# Mutating a nanobody against a MerR-like DNA binding protein

The target was a MerR-like DNA binding protein from Hyphomicrobiales.

Target sequence: MKLTVTAVAHATGVPPALLMQWVSRGVVSYGEGDEPPAGQGIAAVFGRRRLTQVAITGALTRAGAMPGRAARLAFAFSDRENGVDEDGAFLRRTASELFSSRESFLVAAPTDPPVVVGVPPGTAHSRIVAAACNWTNPPGTLVLHLDPIVLAAFSRAASLH

Starting nanobody, numbered sequentially along its chain: QVQLVESGGGLVQAGGSLRLSCAASGFTVSGYIMHWYRQAPGKEREWVAAIGPKKGGTHYADSVKGRFTISRDNAKNTVYLQMNSLKPEDTAVYYCNVELLDPDGYAVDYWGQGTQVTVSS

In silico complex, binder last:
Amino acid sequence: MKLTVTAVAHATGVPPALLMQWVSRGVVSYGEGDEPPAGQGIAAVFGRRRLTQVAITGALTRAGAMPGRAARLAFAFSDRENGVDEDGAFLRRTASELFSSRESFLVAAPTDPPVVVGVPPGTAHSRIVAAACNWTNPPGTLVLHLDPIVLAAFSRAASLH
Amino acid sequence: QVQLVESGGGLVQAGGSLRLSCAASGFTVSGYIMHWYRQAPGKEREWVAAIGPKKGGTHYADSVKGRFTISRDNAKNTVYLQMNSLKPEDTAVYYCNVELLDPDGYAVDYWGQGTQVTVSS
């Protein structure tokens, strides 16, 4: 997957100028699958990992999170492979991929690495929250449903081709 | 400073047992997902086992399920891999791994130097 700034902006709802500001300030950094600008007149190319990171960062900032924190939380989904089930058992995942037979949630506490949690479809929200509290220091724990955000970004990116 | 130090590797005959240790410093092992990986010569590093934070459960790769057990001792800040019924295909360097926040708040992997396990037929 190779996307222009404009394509990522369209897919995520993040304005192009804001996305490039995040890049220039190191809020979002080029990484695996991206092609930084090679010189004058050569545009950056963003891969699947940046698309999902920008999508989640955008959703979190629209919900009031500071961009730096939002991008760091999003990185756990976009670039990391750790996940757990509702009981805290490890579920290996692929970076930037939703779980295929589970709903995906981002769980974050102030002092811990965020964790991607995969739960069976239809799992009660109270059980998801209880599971999150079991793994984290609960004051200020954030729980974000990833599927709607990530699926929308992929759907919009695909509509540009 | 985060540090992981593996030990307990060695040469063992097929069917034998070994217990690997991963002594951790700079963080508390019970607060994070702890992993064992292994890498045989000329192969990609492969995941072996994980233990979840706090009361989290254990999980294993299919190739080791029923033979290996991951555990931890919180008082010693140490993670273990008990390896039973060892096979020649278990021959590899075994690595301990944890994901933590770096100073900028990004989740990143930390690895030990590894410990060699050699299983003779």

Every structure and binding outcome described here was predicted by computation rather than measured.

## Round 1: E99Q

Once E99Q was introduced into CDR3, the binder was predicted to bind far more loosely than the starting design, which remained the reference (the best design so far). E99 had packed against target R80, formed a salt bridge with it and hydrogen-bonded to target N82. The variant could not be placed reliably on the target. Glutamine is about the size of glutamate but neutral, so the lost charge was the likely cause.

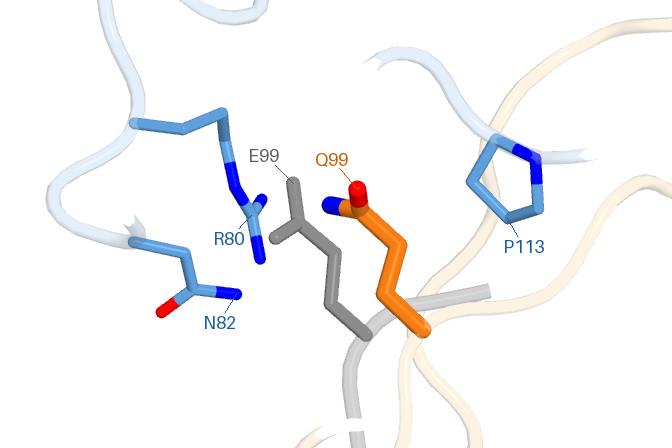
E99Q with target R80, N82 and P113, showing the old side chain in gray, the new one in orange and target residues in blue. In every panel, a dashed line is a polar contact in that particular model; the discussion ignores those that don't recur across predictions.

## Round 2: P53L

Bearing P53L in CDR2, the binder had roughly unchanged predicted binding strength, and the mutation was set aside. Proline had only grazed target G88 and W135. Leucine packed against target V84, G88 and A132, and its backbone hydrogen-bonded to that of G88, but these added contacts brought no clear benefit.

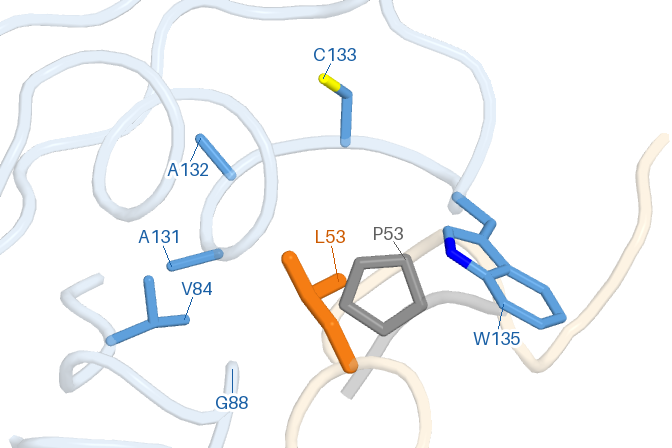
P53L with target V84, G88, A132 and W135.

## Round 3: D109Y

In the D109Y variant, modelled binding was far weaker than in the reference, so aspartate stayed. This CDR3 residue had formed a salt bridge with target R80, and with tyrosine no dependable binding arrangement emerged. Together with round 1, this suggested that R80 needed both acidic partners.

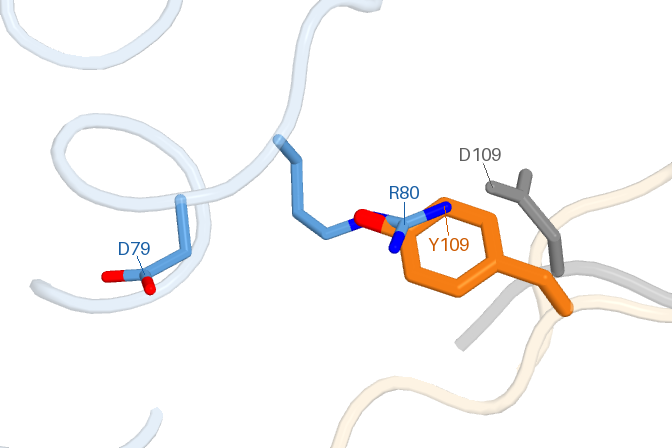
D109Y laid onto the earlier design's pose, with target D79 and R80.

## Round 4: Y106W

After Y106W in CDR3, the predicted affinity was about the same, and the reference stood. Tyrosine had rested against target R72, while the larger tryptophan also reached target A71 and F75. Either aromatic ring appeared adequate beside the arginine.

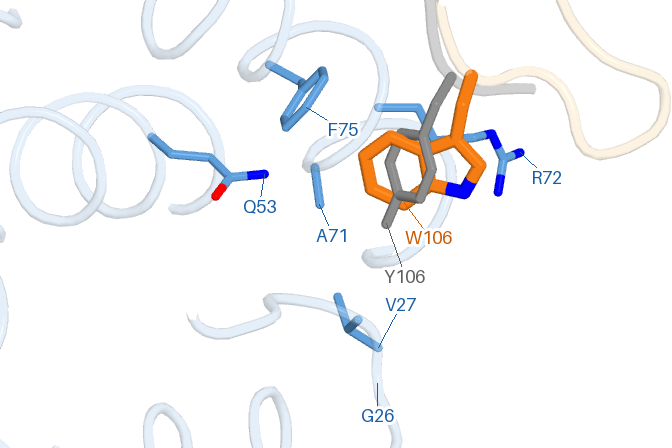
Y106W with target A71, R72 and F75.

## Round 5: H35I

With H35I in place in CDR1, the target was predicted to be engaged less well, and histidine was retained. H35 had hydrogen-bonded to target N82 and packed against target F90. Isoleucine preserved the packing, but its side chain cannot form hydrogen bonds, which probably accounted for the decline.

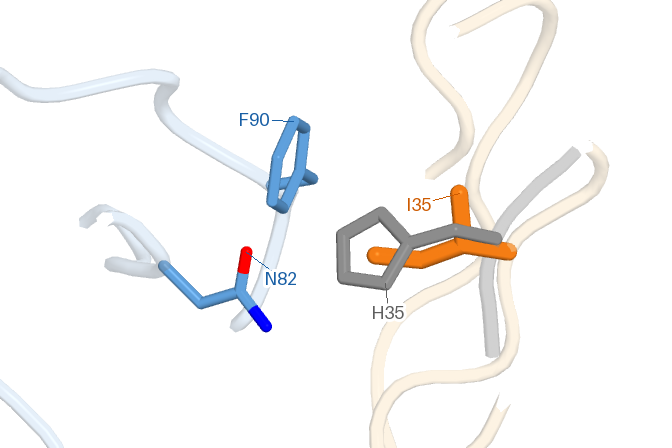
H35I with target N82 and F90.

## Round 6: A50L

The A50L variant's computed affinity decreased sharply, and it was discarded. A50, in CDR2, had lain directly against target F90, whereas the variant yielded no trustworthy model of the complex. A space that suited a methyl group was probably too tight for leucine.

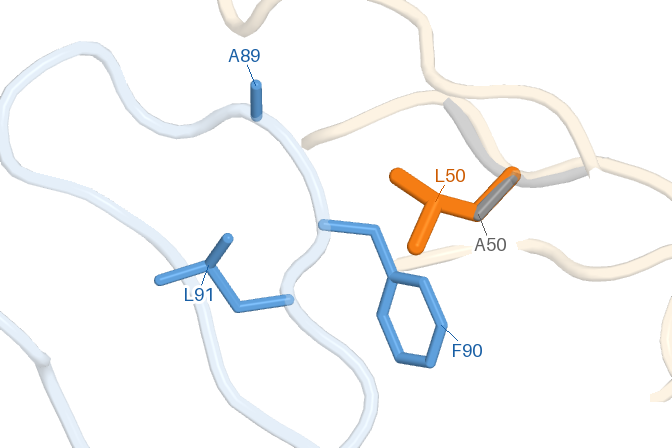
A50L laid onto the earlier design's pose, with target A89, F90 and L91.

## Round 7: A107I

Once A107I was made in CDR3, the binder was predicted to bind more tightly, and this variant became the reference. Alanine had scarcely reached target R80 and P113. Isoleucine packed against target F75, A76, R80 and P114, and binder K54 gained a hydrogen bond to the backbone of target N134. The branched side chain plausibly filled a largely nonpolar space that alanine had left open.

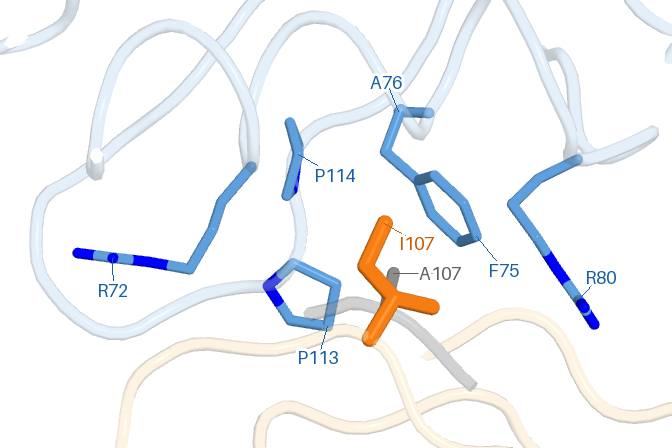
A107I with target F75, A76, R80 and P114.

## Round 8: I33L

Bearing I33L in CDR1, the binder was expected to bind less strongly than the reference, so isoleucine stayed. I33 had contacted target N82, V84 and F90, and leucine lost the contact with V84. The two side chains are isomers that branch at different carbons, which pointed to shape as the cause.

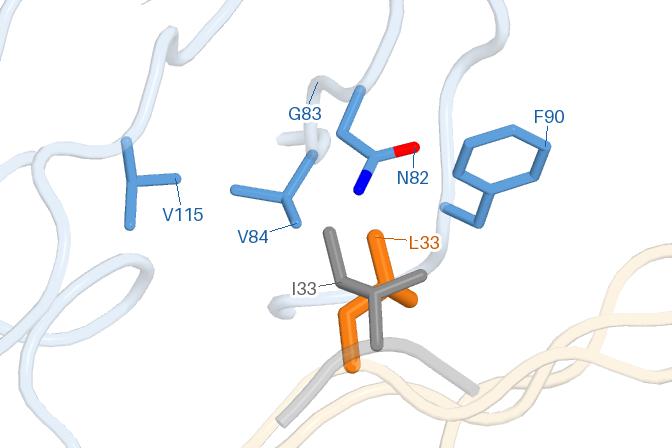
I33L with target N82, V84 and F90.

## Round 9: P53L

In the P53L variant, now built on the design carrying A107I, predicted binding was stronger than in the reference, and the mutation was carried forward. Where proline had brushed target V84 and G88, leucine packed against target V84 and A132 and formed a main-chain hydrogen bond with G88. Leucine offers nonpolar reach and a backbone NH that proline lacks, and either may have helped.

Meanwhile, binder K54 lost its hydrogen bond to target N134, and binder E99 lost its packing against target R80. Leucine had made similar contacts in round 2, so its benefit seemed to depend on the surrounding design in a way the contacts did not explain.

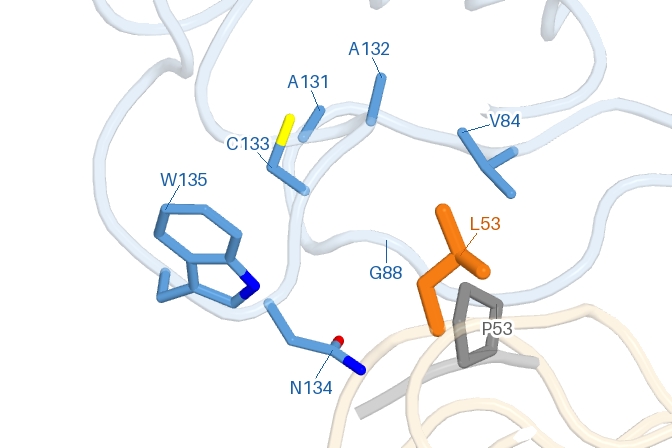
P53L with target V84, G88, A132 and N134.

## Round 10: G56D

After G56D in CDR2, the computed affinity was higher, and the mutation joined A107I and P53L in the reference. Glycine had lightly touched target A89, and aspartate made no persistent contact with the target. Nearby, however, binder L53 gained packing against target V115, and binder K54 gained a main-chain hydrogen bond with target G88. Replacing the flexible glycine may have helped indirectly by settling the loop.

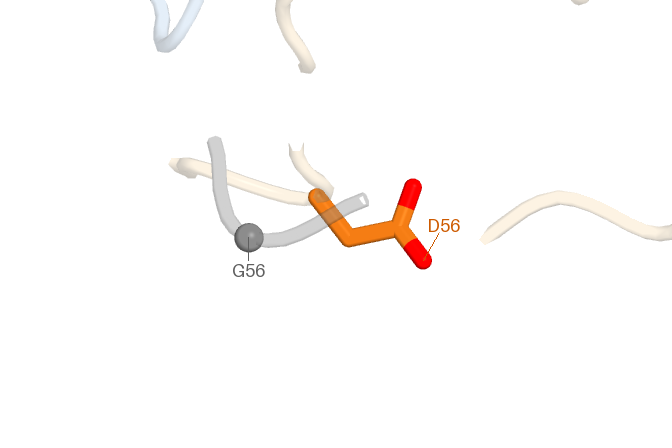
G56D, with no target residue close enough to be drawn.

## Round 11: G105P

With G105P in place in CDR3, the target was predicted to be engaged far worse than by the reference, and glycine was kept. Both residues only skimmed target R72, but contacts shifted elsewhere. Target D112 lost its hydrogen bond with binder Y32 and its packing with binder L101, while target P114 exchanged binder I107 for L101. Proline's restricted backbone probably distorted the loop and displaced its neighbors.

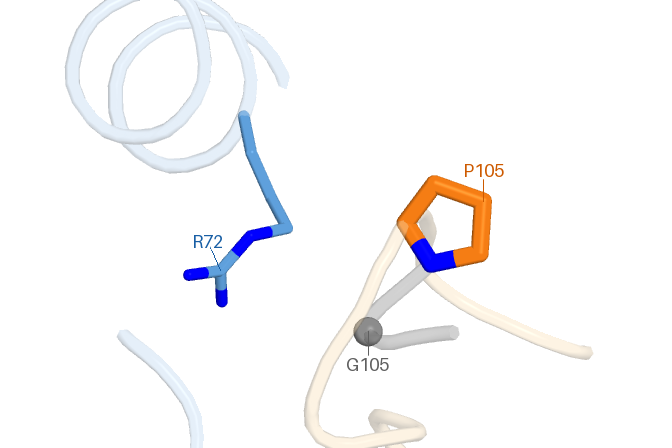
G105P with target R72, the old binder laid onto the new pose.

## Round 12: I107A

The I107A variant's predicted affinity decreased greatly, so isoleucine remained. In the reference, I107 packed against target A76, R80 and P114, whereas alanine held no lasting contact. New packing between binder W47 and target F90 evidently did not compensate. This reversal of round 7 supported the inference that nonpolar bulk mattered here.

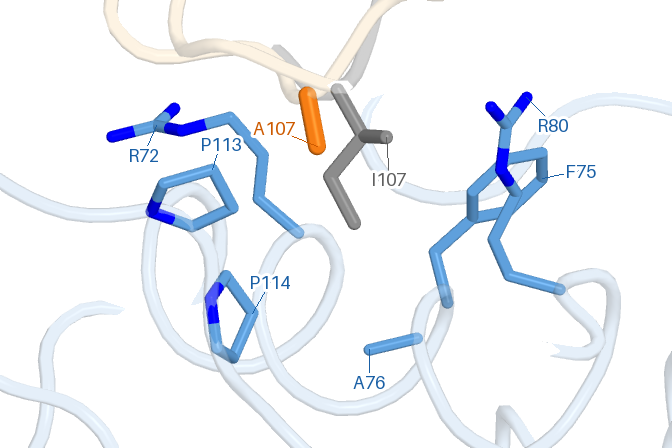
I107A with target A76, R80 and P114.

## Round 13: D104R

Once D104R was introduced into CDR3, the binder was predicted to bind much as before, and the mutation was not kept. Aspartate and arginine both hydrogen-bonded to target R72 through their own backbone. That probably explained why even a reversal of side-chain charge was tolerated.

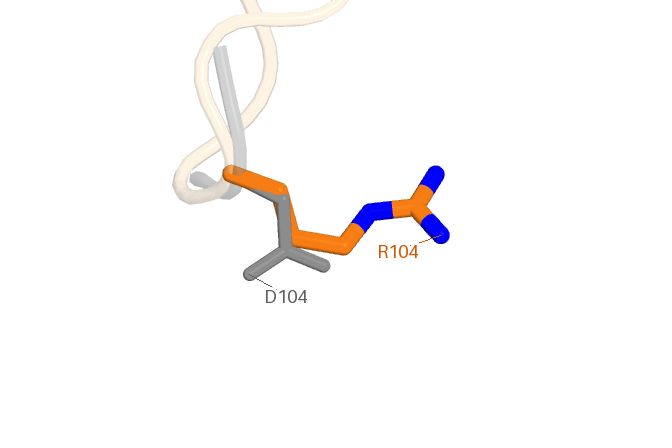
D104R, with no target residue near enough to be shown.

## Round 14: L100Y

Bearing L100Y in CDR3, the binder was modelled as binding less strongly, and the reference was unchanged. Leucine had made marginal contact with target P113. Tyrosine found no stable partner on the target, and binder Y32 lost its hydrogen bond to target D112. The larger ring may have disturbed the neighboring binder loops.

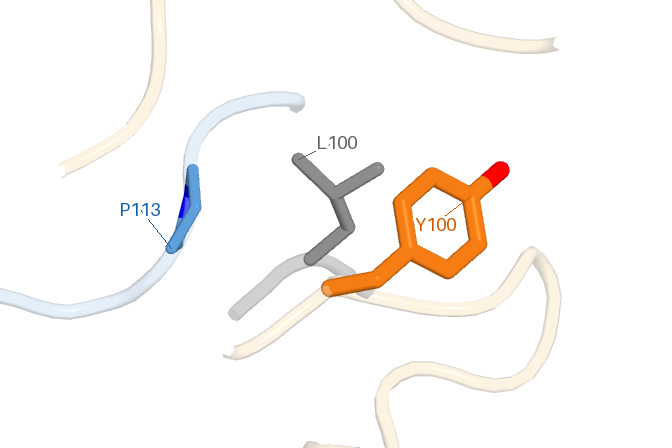
L100Y with target P113.

## Round 15: I33L

In the I33L variant, this time made with P53L and G56D also present, predicted binding was again weaker than in the reference, and the mutation was dropped. Leucine kept the contacts with target N82, V84 and F90. Binder W47 even gained packing against target F90, and binder K54 a hydrogen bond to the backbone of target A130. The contacts did not explain this result, and the loss of V84 in round 8 could not be the general reason that isoleucine was preferred.

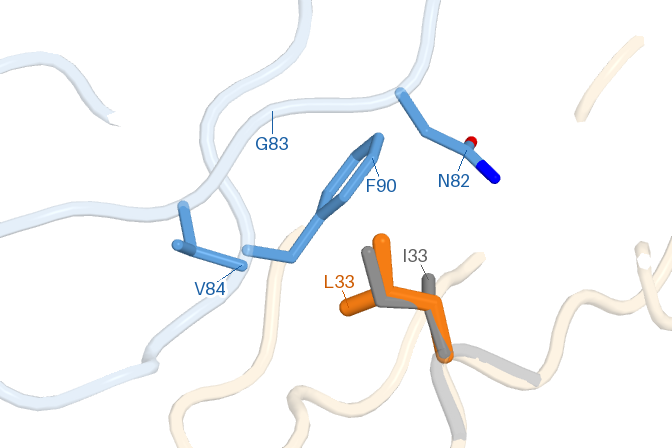
I33L with target N82, G83, V84 and F90.

## Round 16: Y32Q

After Y32Q in CDR1, the expected affinity was about the same, and tyrosine was left in place. Y32 had hydrogen-bonded to target D112 and packed against target P113, while glutamine merely grazed P113. The hydrogen bond thus seemed dispensable, so its loss alone was unlikely to explain rounds 11 and 14.

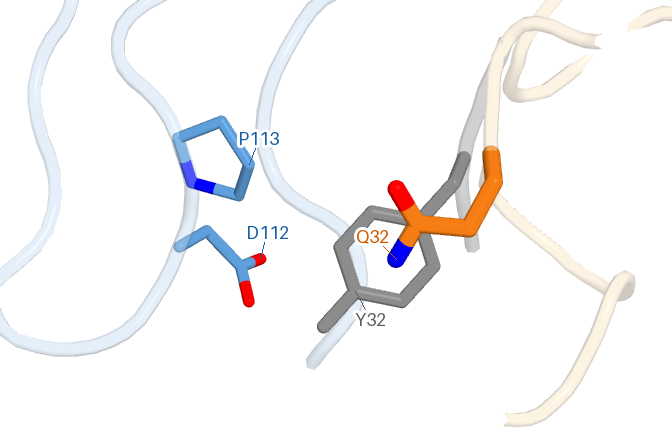
Y32Q with target D112 and P113.

## The final design

The best design carried P53L+G56D+A107I. It was predicted to bind far better than the starting nanobody, and its interface was modelled with confidence.

Final sequence: QVQLVESGGGLVQAGGSLRLSCAASGFTVSGYIMHWYRQAPGKEREWVAAIGLKKDGTHYADSVKGRFTISRDNAKNTVYLQMNSLKPEDTAVYYCNVELLDPDGYIVDYWGQGTQVTVSS

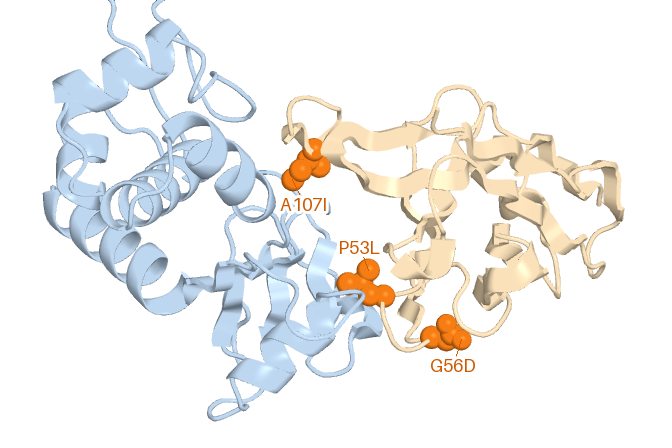
The whole final complex, with the target in pale blue, the binder in pale orange and the side chains that differ from the start as orange spheres.

## What this target wants from a binder

The predictions favored acidic side chains at binder positions 99 and 109, both paired with target R80. Around target N82, V84 and F90, they favored a hydrogen-bonding histidine at binder position 35, isoleucine over leucine at 33, and a small alanine at 50.

Larger aliphatic side chains were favored at two positions that had hardly reached the target. Isoleucine suited 107, against target A76, R80 and P114, and with that in place leucine suited 53, against target V84 and A132. Aspartate was preferred to glycine at 56, apparently through its effect on the loop.

Binder positions 32, 104 and 106 tolerated the mutations tried, without gain. The predictions argued most strongly against removing either charge beside target R80, crowding binder position 50, shrinking 107 or replacing glycine with proline at 105. They also disfavored isoleucine at 35 and tyrosine at 100.